# Substitutions in an antibody Fv modelled against NapD

The antibody Fv covered a surface of the chaperone NapD, from Hyphomicrobiales, formed mainly by β-strands, with a helix and short loops at its margins. Hydrophobic side chains lay there among histidines and charged residues. All structures and outcomes described here were computed, and none was measured in the laboratory.

Target sequence: MHEAVVISSLIVHARPAEMAVVRAAIAAMPGAEIHADDAAGRLIVVLETVSDRELTEMTTAIGAIGGVVGVNLVYHHTEGSAAKPAQPIRE

Starting design: VH: EVQLVESGGGLVQPGGSLRLSCAASGFTNILLATHWVRQAPGKGLEWVASIYEKVDITSYADSVKGRFTISADTSKNTAYLQMNSLRAEDTAVYYCARANDGVRSADELEYFAYWGQGTLVTVSS VL: DIQMTQSPSSLSASVGDRVTITCRASQSVIKKLVAWYQQKPGKAPKLLIYSDSKLQSGVPSRFSGSRSGTDFTLTISSLQPEDFATYYCQQRGEGGRYTFGQGTKVELK

A model of the two together, with the target as the first chain:
């Protein structure tokens, strides 16, 4: 059986003065990776989670970071969500 | 059938300008980022600039910051590298590159799975 | 930025040899992984290994990657004629900035 993986891309908006704190908080989250950020306080964050529930939990946690003023989901993809034992797994 | 094609290279004098293009086809639109990597004759690879096209977030190597500008026209699936105030050390083959588009994990988005064939820029008097 | 130093700068080897190339990062970076690229003269680079040890689709299994601290290793278990090329490591740093190693040329002995 294939393991389901949810891959999401977020644009996180933070107050520029608080970028160092926001960067550090996101960098400490398992399954989160900052791909880019700029001086205007925008961050591109990619999340790898095992479920939509975990995605919601992580997105909520990011929104609660001091200095974060917005979180926008840009992309959401579930890999292997339809995996079934209709055929044997082959190698 | 993903494809990247660079164009716009040529011979230019020091202090001059060139605009390179990177035309992309066959990609699905996950989080489009286009990267420029250059290679001086007989030398190694040097990352130059990146753009996350839908959000216009950019990054630059220190060696080109202030002289080069990366941009994109998403309606044409094309990224551009505007190179101003060119110097002899900017002489290189310029490649555009993109990460894997059909992802099975998030870490595939970080590395350059697709490359164009390169376009030569020569800065010489 | 993290500096990536490759060793050796070049090596000579025979078909069938085990080849090992090392890339050292200037500092340990948690969650930052390394990719390896192959480049033949006149050609664009080709991704071989990503995330330290994951094989890119279509890459032969004689290529493998590993990590020990800040040392990252590309191994070719039995060198083939098409493997004579230059190899580069790469890491992504903060702010979406990338760094390549200076390259290792693998030549026929």
């Amino acid at each position: 059986m294939h393991e389901a993986v949810v891959i999401s891309s977020l644009i996180v908006h933070a107050r520029p003065a608080e970028m160092a704190v926001v960067r550090a908080a996101i960098a400490a989250m398992p399954g989160a990776e900052i791909h880019a950020d700029d001086a205007a306080g925008r961050l591109i964050v990619v999340l790898e989670t095992v479920s939509d529930r975990e995605l919601t939990e992580m997105t909520t946690a990011i929104g609660a970071i001091g200095g974060v003023v917005g979180v926008n989901l840009v992309y959401h993809h579930t890999e292997g969500s339809a995996a079934k034992p209709a055929q044997p797994i082959r190698e | 059938e993903v494809q990247l094609v660079e164009s716009g290279g040529g011979l230019v004098q020091p202090g001059g300008s060139l605009r390179l293009s990177c035309a992309a086809s066959g990609f699905t639109n996950i989080l489009l980022a286009t990267h420029w990597v250059r290679q001086a004759p007989g030398k190694g690879l040097e990352w130059v600039a990146s753009i996350y096209e839908k959000v216009d977030i950019t990054s630059y190597a220190d060696s080109v910051k202030g002289r080069f500008t990366i941009s994109a026209d998403t309606s044409k699936n094309t990224a551009y590298l505007q190179m101003n105030s060119l110097r002899a050390e900017d002489t290189a083959v310029y490649y555009c590159a993109r990460a894997n588009d059909g992802v099975r994990s998030a870490d595939e988005l970080e590395y350059f799975a697709y490359w164009g064939q390169g376009t030569l820029v020569t800065v010489s008097s | 930025d993290i500096q990536m130093t490759q060793s050796p700068s070049s090596l000579s080897a025979s078909v069938g040899d085990r080849v090992t190339i090392t890339c050292r990062a200037s500092q340990s970076v948690i969650k930052k992984l390394v990719a390896w690229y192959q480049q033949k003269p006149g050609k664009a680079p080709k991704l071989l290994i990503y995330s330290d040890s994951k094989l890119q689709s279509g890459v032969p299994s004689r290529f493998s990657g590993s990590r020990s601290g800040t040392d990252f290793t590309l191994t070719i278990s039995s060198l083939q004629p098409e493997d004579f090329a230059t190899y580069y490591c790469q890491q992504r740093g903060e702010g979406g900035r990338y760094t390549f190693g200076q390259g290792t040329k693998v030549e026929l002995k």

Binder residues are marked HC (heavy chain) or LC (light chain), and unmarked residues belong to NapD. Numbering is sequential along each chain and follows no antibody scheme. Each step was built on, and compared with, the best design so far.

## CDR-H2 and CDR-H3 on the strands

Step 1 combined HC Ile57Phe, HC Gly102Arg and LC Gly95Ser and gave a better predicted binder. HC Ile57 had packed against Arg42 and Ile44, and the phenylalanine kept both while extending over Ala36, Asp37 and Asp38. HC Arg102 made no steady contact, and LC Ser95, like the glycine, only grazed the target. The broad ring was the likeliest contributor, although it was not tested alone. All three substitutions were carried forward.

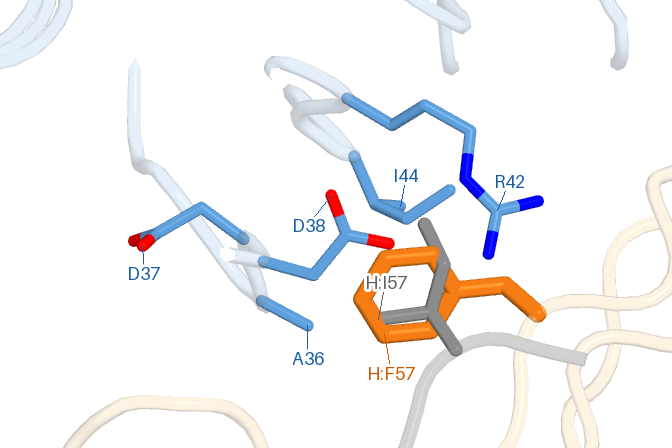
HC Ile57Phe beside Ala36, Asp37, Asp38, Arg42 and Ile44, with the old side chain in gray, the new one in orange and target residues in blue. Here and below, any dashes link polar atoms that lie close in one sampled model; the text follows the consensus of the predictions, so the two can differ.

In step 2, HC Phe57Asn, HC Leu109Glu and LC Lys32Arg lowered predicted affinity. The pose shifted, and HC Asn57 touched Ala36 and hydrogen-bonded to the Asp37 backbone but lost Asp38, Arg42 and Ile44. HC Glu109 left Val46 for a hydrogen bond to His35, while LC Arg32 lacked the lysine's salt bridge with Glu33. The new hydrogen bonds apparently did not repay these losses.

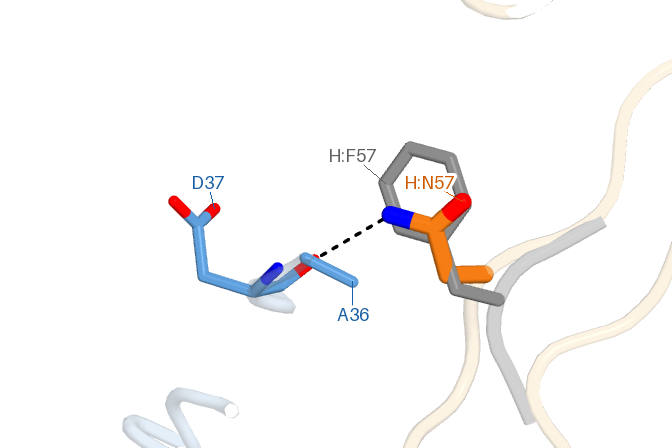
HC Phe57Asn near Ala36 and Asp37, with the old binder laid onto the new pose.

With HC Ile30Tyr, HC Ala106Val and HC Leu109Lys in step 3, the Fv was far less likely to bind, by the model. Previously, HC Ile30 had brushed Tyr75, the HC Ala106 backbone had hydrogen-bonded to Glu48, and HC Leu109 had rested on Val46. The variant could not be placed reliably, so the responsible substitution remained unknown.

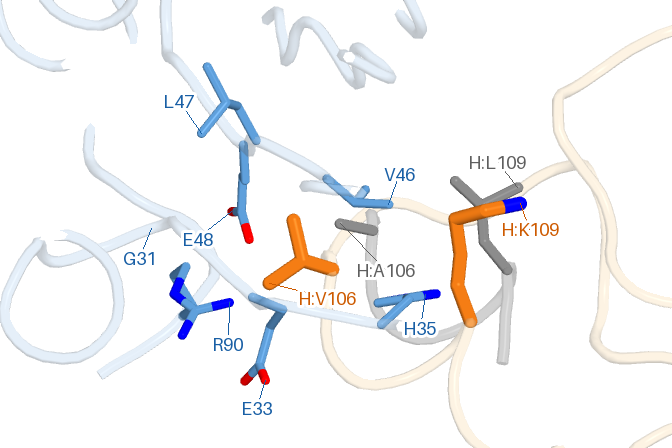
HC Ala106Val and HC Leu109Lys near Glu33, His35, Val46 and Glu48.

## CDR-H1, the Ile11 patch and the light chain

Step 4 tested HC Asn29Phe alone and left predicted affinity about the same. The asparagine had packed against Tyr75, whereas the phenylalanine found no steady partner, and HC Lys54 lost its hydrogen bond to the Val74 backbone. Neither contact seemed essential. The substitution was not kept.

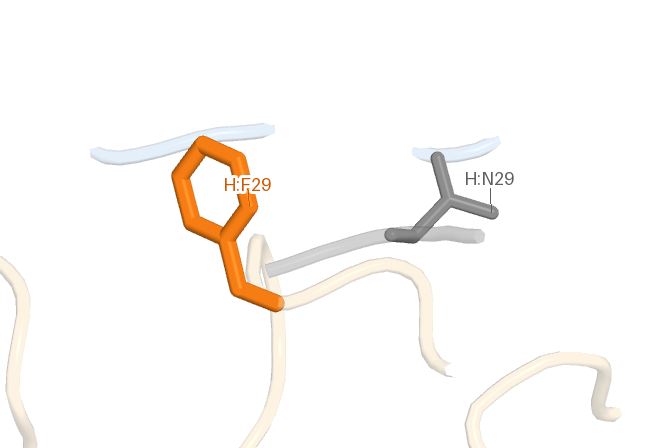
HC Asn29Phe, with the old binder laid onto the new pose and no target residue close enough to draw.

HC Asn29Phe returned in step 5 with HC Val55Phe and LC Arg92His, and the modelled interaction got stronger. HC Phe55 added Ile44 to the valine's contacts with Ile11 and Val74, as suited a larger nonpolar group on a hydrophobic patch. LC His92 gave up the arginine's salt bridge with Glu33 but still packed on His35 and bonded to its backbone. Elsewhere, HC Arg102 gained a salt bridge with Glu79. Since HC Phe29 had been neutral alone and again made no steady contact, the gain probably came from one or both of the other substitutions. All three were retained.

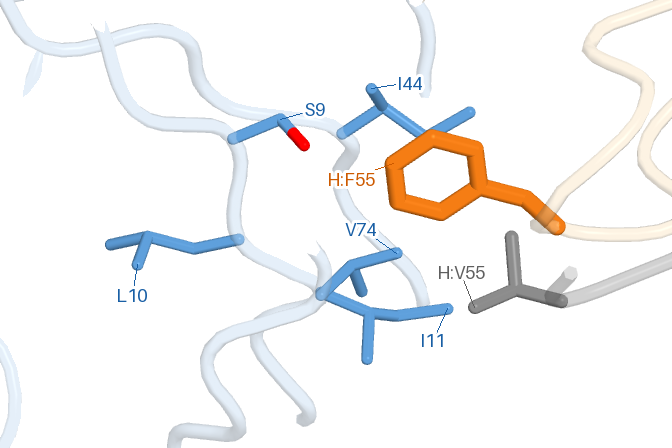
HC Val55Phe among Ser9, Leu10, Ile11, Ile44 and Val74.

The step 6 variant, with HC Leu32Phe, HC Phe57Tyr and LC Glu94Ile, was a much poorer predicted binder. No dependable pose emerged. HC Leu32 had made no steady contact, HC Phe57 had covered Ala36 to Asp38 and Ile44, and LC Glu94 had formed a salt bridge with Arg23. Isoleucine could not supply that charge, and the larger HC side chains may have caused crowding, but these effects could not be separated.

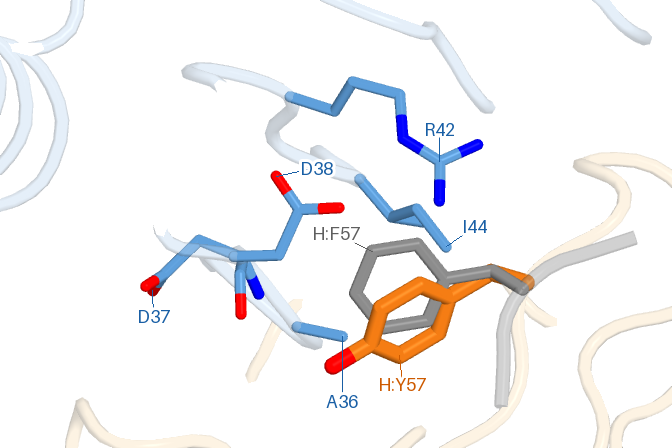
HC Phe57Tyr near Ala36, Asp37, Asp38, Arg42 and Ile44, with the variant laid onto the earlier design's pose.

Step 7 introduced HC Phe55Leu, LC Lys31Asn and LC Ser57Leu, and predicted affinity fell sharply. HC Leu55 kept Ile44 and Val74 but no longer reached Ile11. LC Lys31 had donated hydrogen bonds to the backbone of Ala27, Met29 and Ala32, whereas the shorter, neutral asparagine only skimmed Ala27. LC position 57 made no steady contact in either form, which pointed to the two shortened side chains as the probable cause.

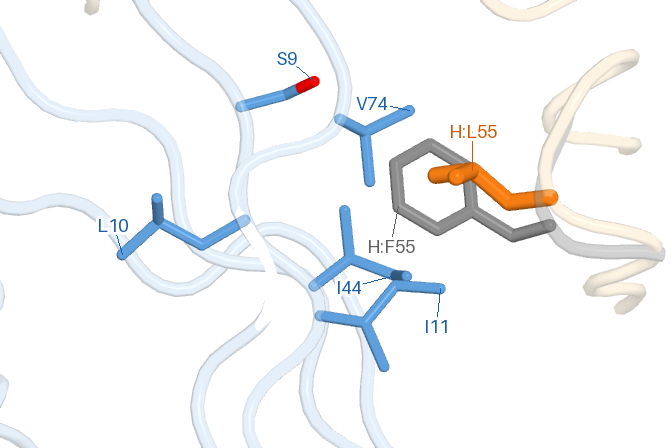
HC Phe55Leu beside Ile11, Ile44 and Val74.

In step 8, HC Phe29Leu, HC Leu31Phe and HC Leu109Arg underperformed in silico by a wide margin. HC position 29 had no steady partner before or after, and HC position 31 traded a faint contact with Ser9 for one with Tyr75. HC Arg109 moved from Val46 to His35, while HC Tyr52 lost His35 and LC Lys32 lost its bond to the Ile34 backbone. A charged residue may have been ill suited to the nonpolar spot beside Val46, though it was never tested there alone.

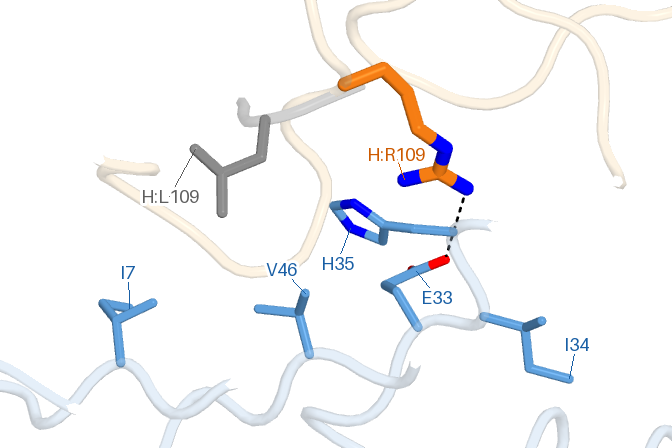
HC Leu109Arg near Glu33, His35 and Val46.

## Glu33, His35 and their surroundings

Step 9 made the single substitution HC Glu110Lys, and predicted affinity rose. The glutamate had sat close to the like charge of Glu33. The lysine formed a salt bridge with that residue and preserved the packing on His35, so the gain most plausibly came from turning repulsion into attraction. Nearby, HC Ala106 also came to pack on Glu33. This variant became the best design so far.

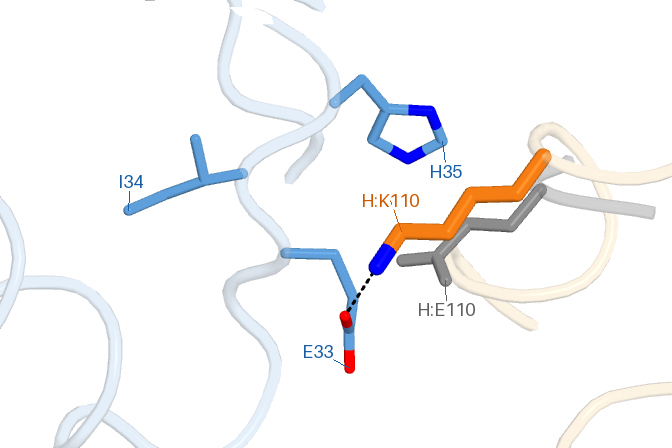
HC Glu110Lys beside Glu33, Ile34 and His35.

HC Tyr52Trp, alone in step 10, left the modelled interaction essentially unchanged. Both rings packed against Ala36 and Ile44, so the larger indole found no new partner, although HC Lys110 gained a hydrogen bond to the Ile34 backbone. The tyrosine stayed in place.

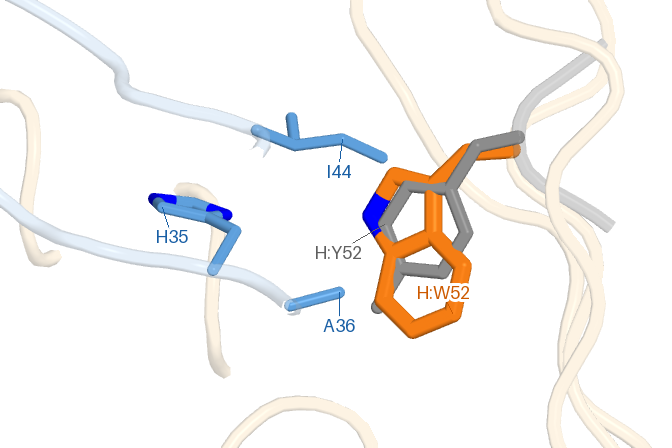
HC Tyr52Trp near His35, Ala36 and Ile44.

Step 11 brought together HC Ile30Ser, HC Arg102Thr and HC Lys110Leu, and the modelled interaction got weaker. HC Ser30 barely reached Tyr75, on which the isoleucine had packed. HC Thr102 lost the salt bridge with Glu79, and HC Leu110 kept His35 but lost the salt bridge with Glu33. The result was consistent with these glutamates favoring positive partners, though packing on Val5, Ile7 and Val46 also disappeared.

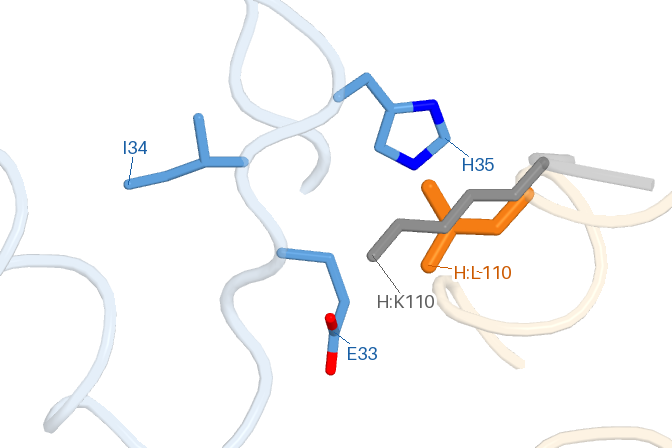
HC Lys110Leu beside Glu33, Ile34 and His35.

After HC Leu32Tyr, HC Arg102Thr and LC His92Gln in step 12, the design was a far poorer predicted binder. HC Leu32 had by then been packing on His35, but the tyrosine made no steady contact. LC Gln92 kept the bond to the His35 backbone without the histidine's packing, and HC Thr102 lost Glu79 altogether. Stripping cover from His35 may have compounded the missing salt bridge.

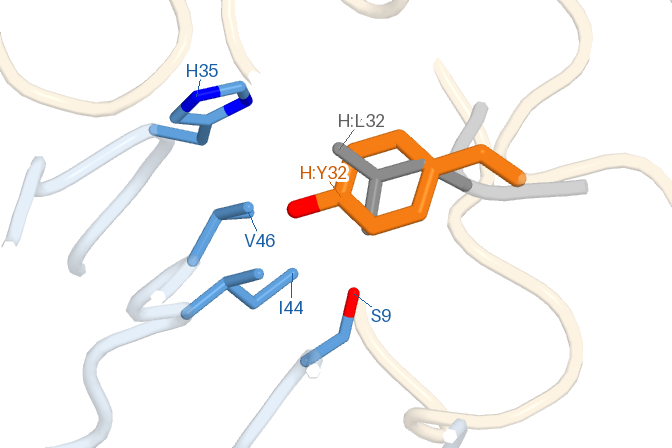
HC Leu32Tyr near Ser9, His35, Ile44 and Val46.

The step 13 combination of HC Tyr52Trp, HC Asp107Ser and HC Tyr111Phe outperformed the best design so far in silico. HC Trp52 repeated its contacts from step 10, including the accompanying bond from HC Lys110 to the Ile34 backbone, and HC position 111 had no steady contact before or after. HC Ser107 packed on Glu33 as the aspartate had, but without a negative charge. Because the tryptophan had been neutral alone, relief of repulsion was a reasonable, unproven explanation. All three were carried forward, even though HC Leu109 lost its contact with Val46.

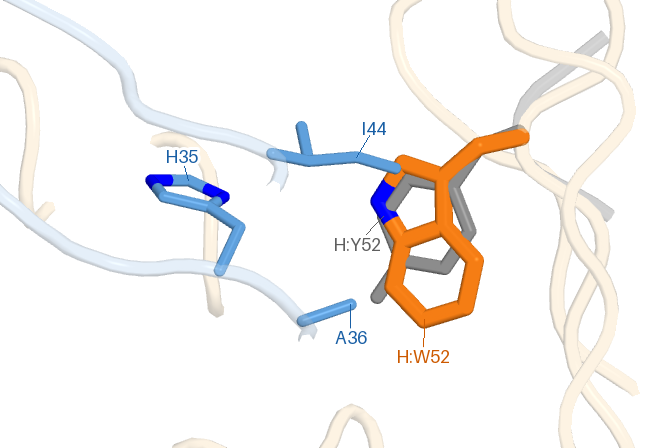
HC Tyr52Trp beside His35, Ala36 and Ile44.

## The tip of CDR-H3

Step 14 introduced HC Ser105Phe, HC Ala106Tyr and HC Ser107His, and the Fv became much less likely to bind, by the model. HC Ser105 had lightly touched Ile7 and Glu48, and HC Ser107 had packed on Glu33. Between them, HC Ala106 had lain against Glu33 and Val46, with backbone hydrogen bonds to His35 and Glu48. Three adjacent rings may have been too bulky for so close a fit, but no trustworthy pose was available to confirm this.

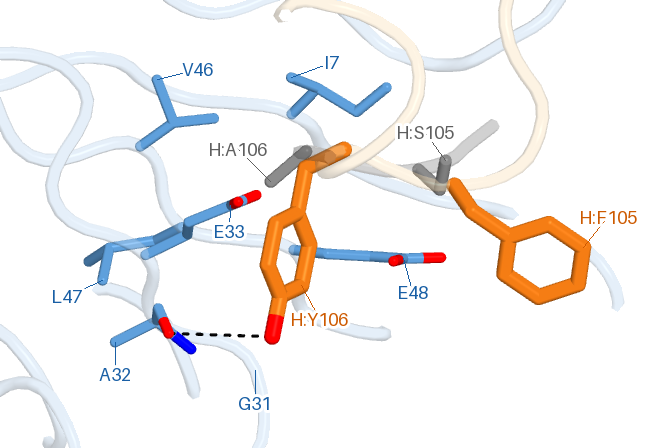
HC Ala106Tyr and HC Ser105Phe near Ile7, Glu33, Val46 and Glu48.

In step 15, HC Phe55His, HC Ala106Lys and LC Gly96Arg produced a poorer predicted binder. HC His55 hydrogen-bonded to Ser9 and reached Tyr75 but lost Ile11, as the leucine had in step 7. HC Lys106 kept the alanine's contacts and added packing on Gly31, Ala32 and Glu48, while LC Lys31 lost its bond to the Ala32 backbone. LC Arg96 lacked even the glycine's faint contacts. A more polar ring on the hydrophobic patch may have outweighed the added packing.

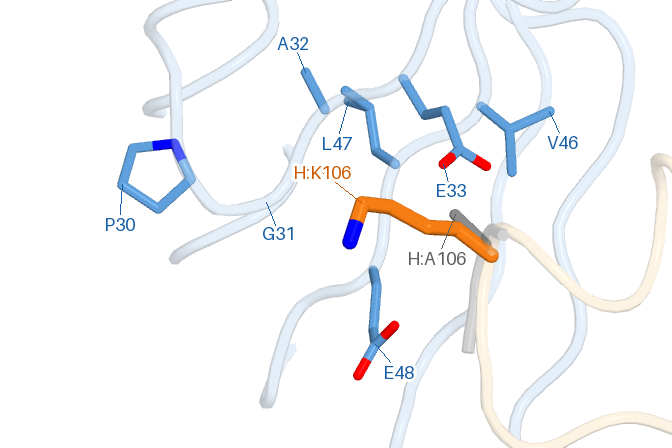
HC Ala106Lys near Gly31, Ala32, Glu33, Val46 and Glu48.

Step 16 tested HC Val103Pro alone, and predicted affinity fell. The proline packed on Ile7, which the valine had only grazed, and HC Leu109 regained Val46. However, HC Arg104 lost Val5 and HC Lys110 lost its bond to the Ile34 backbone. Proline's rigid backbone may have reshaped the loop at its neighbors' expense.

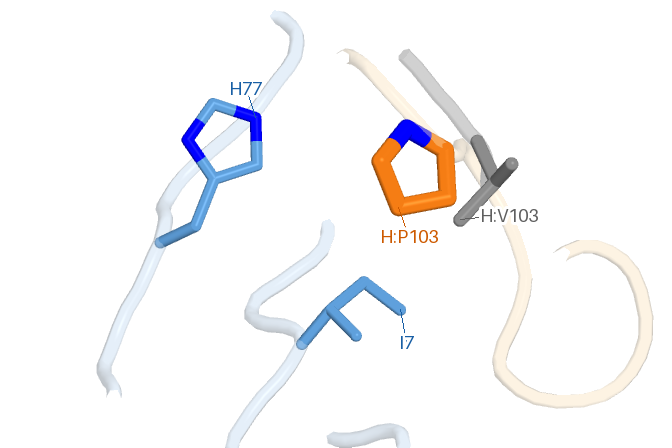
HC Val103Pro near Ile7 and His77.

## The interface as a whole

The best design overall came from step 13. It was a far better predicted binder than the starting Fv, with a confidently modelled interface. It carried HC Asn29Phe, Tyr52Trp, Val55Phe, Ile57Phe, Gly102Arg, Asp107Ser, Glu110Lys and Tyr111Phe, together with LC Arg92His and Gly95Ser.

Final design: VH: EVQLVESGGGLVQPGGSLRLSCAASGFTFILLATHWVRQAPGKGLEWVASIWEKFDFTSYADSVKGRFTISADTSKNTAYLQMNSLRAEDTAVYYCARANDRVRSASELKFFAYWGQGTLVTVSS VL: DIQMTQSPSSLSASVGDRVTITCRASQSVIKKLVAWYQQKPGKAPKLLIYSDSKLQSGVPSRFSGSRSGTDFTLTISSLQPEDFATYYCQQHGESGRYTFGQGTKVELK

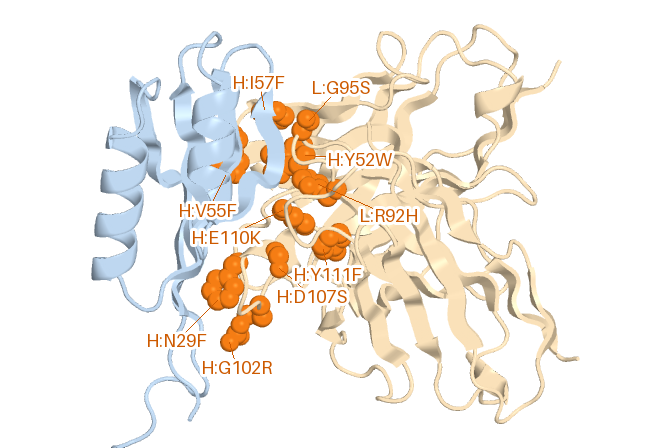
The final complex, with NapD in pale blue, the Fv in pale orange and side chains that differ from the start as orange spheres.

The predictions favored aromatic packing from CDR-H2: phenylalanine at HC 55 over Ile11, Ile44 and Val74, phenylalanine at HC 57 across Ala36 to Asp38, Arg42 and Ile44, and either tyrosine or tryptophan at HC 52. They also favored positive charge facing the glutamates, most clearly HC Lys110 at Glu33 and, less directly, HC Arg102 at Glu79. The best design paired these with LC Lys31 reaching the Ala27 and Ala32 backbone, LC His92 against His35, and small residues at HC 105 to 107 that let the loop lie close to the strands.

The predictions argued against acidic side chains beside Glu33 and proline at HC 103. With less certainty, because the substitutions came in groups, they also disfavored smaller or more polar residues at HC 55 and 57, aromatic residues at HC 32, charge at HC 109 and bulk at the tip of CDR-H3.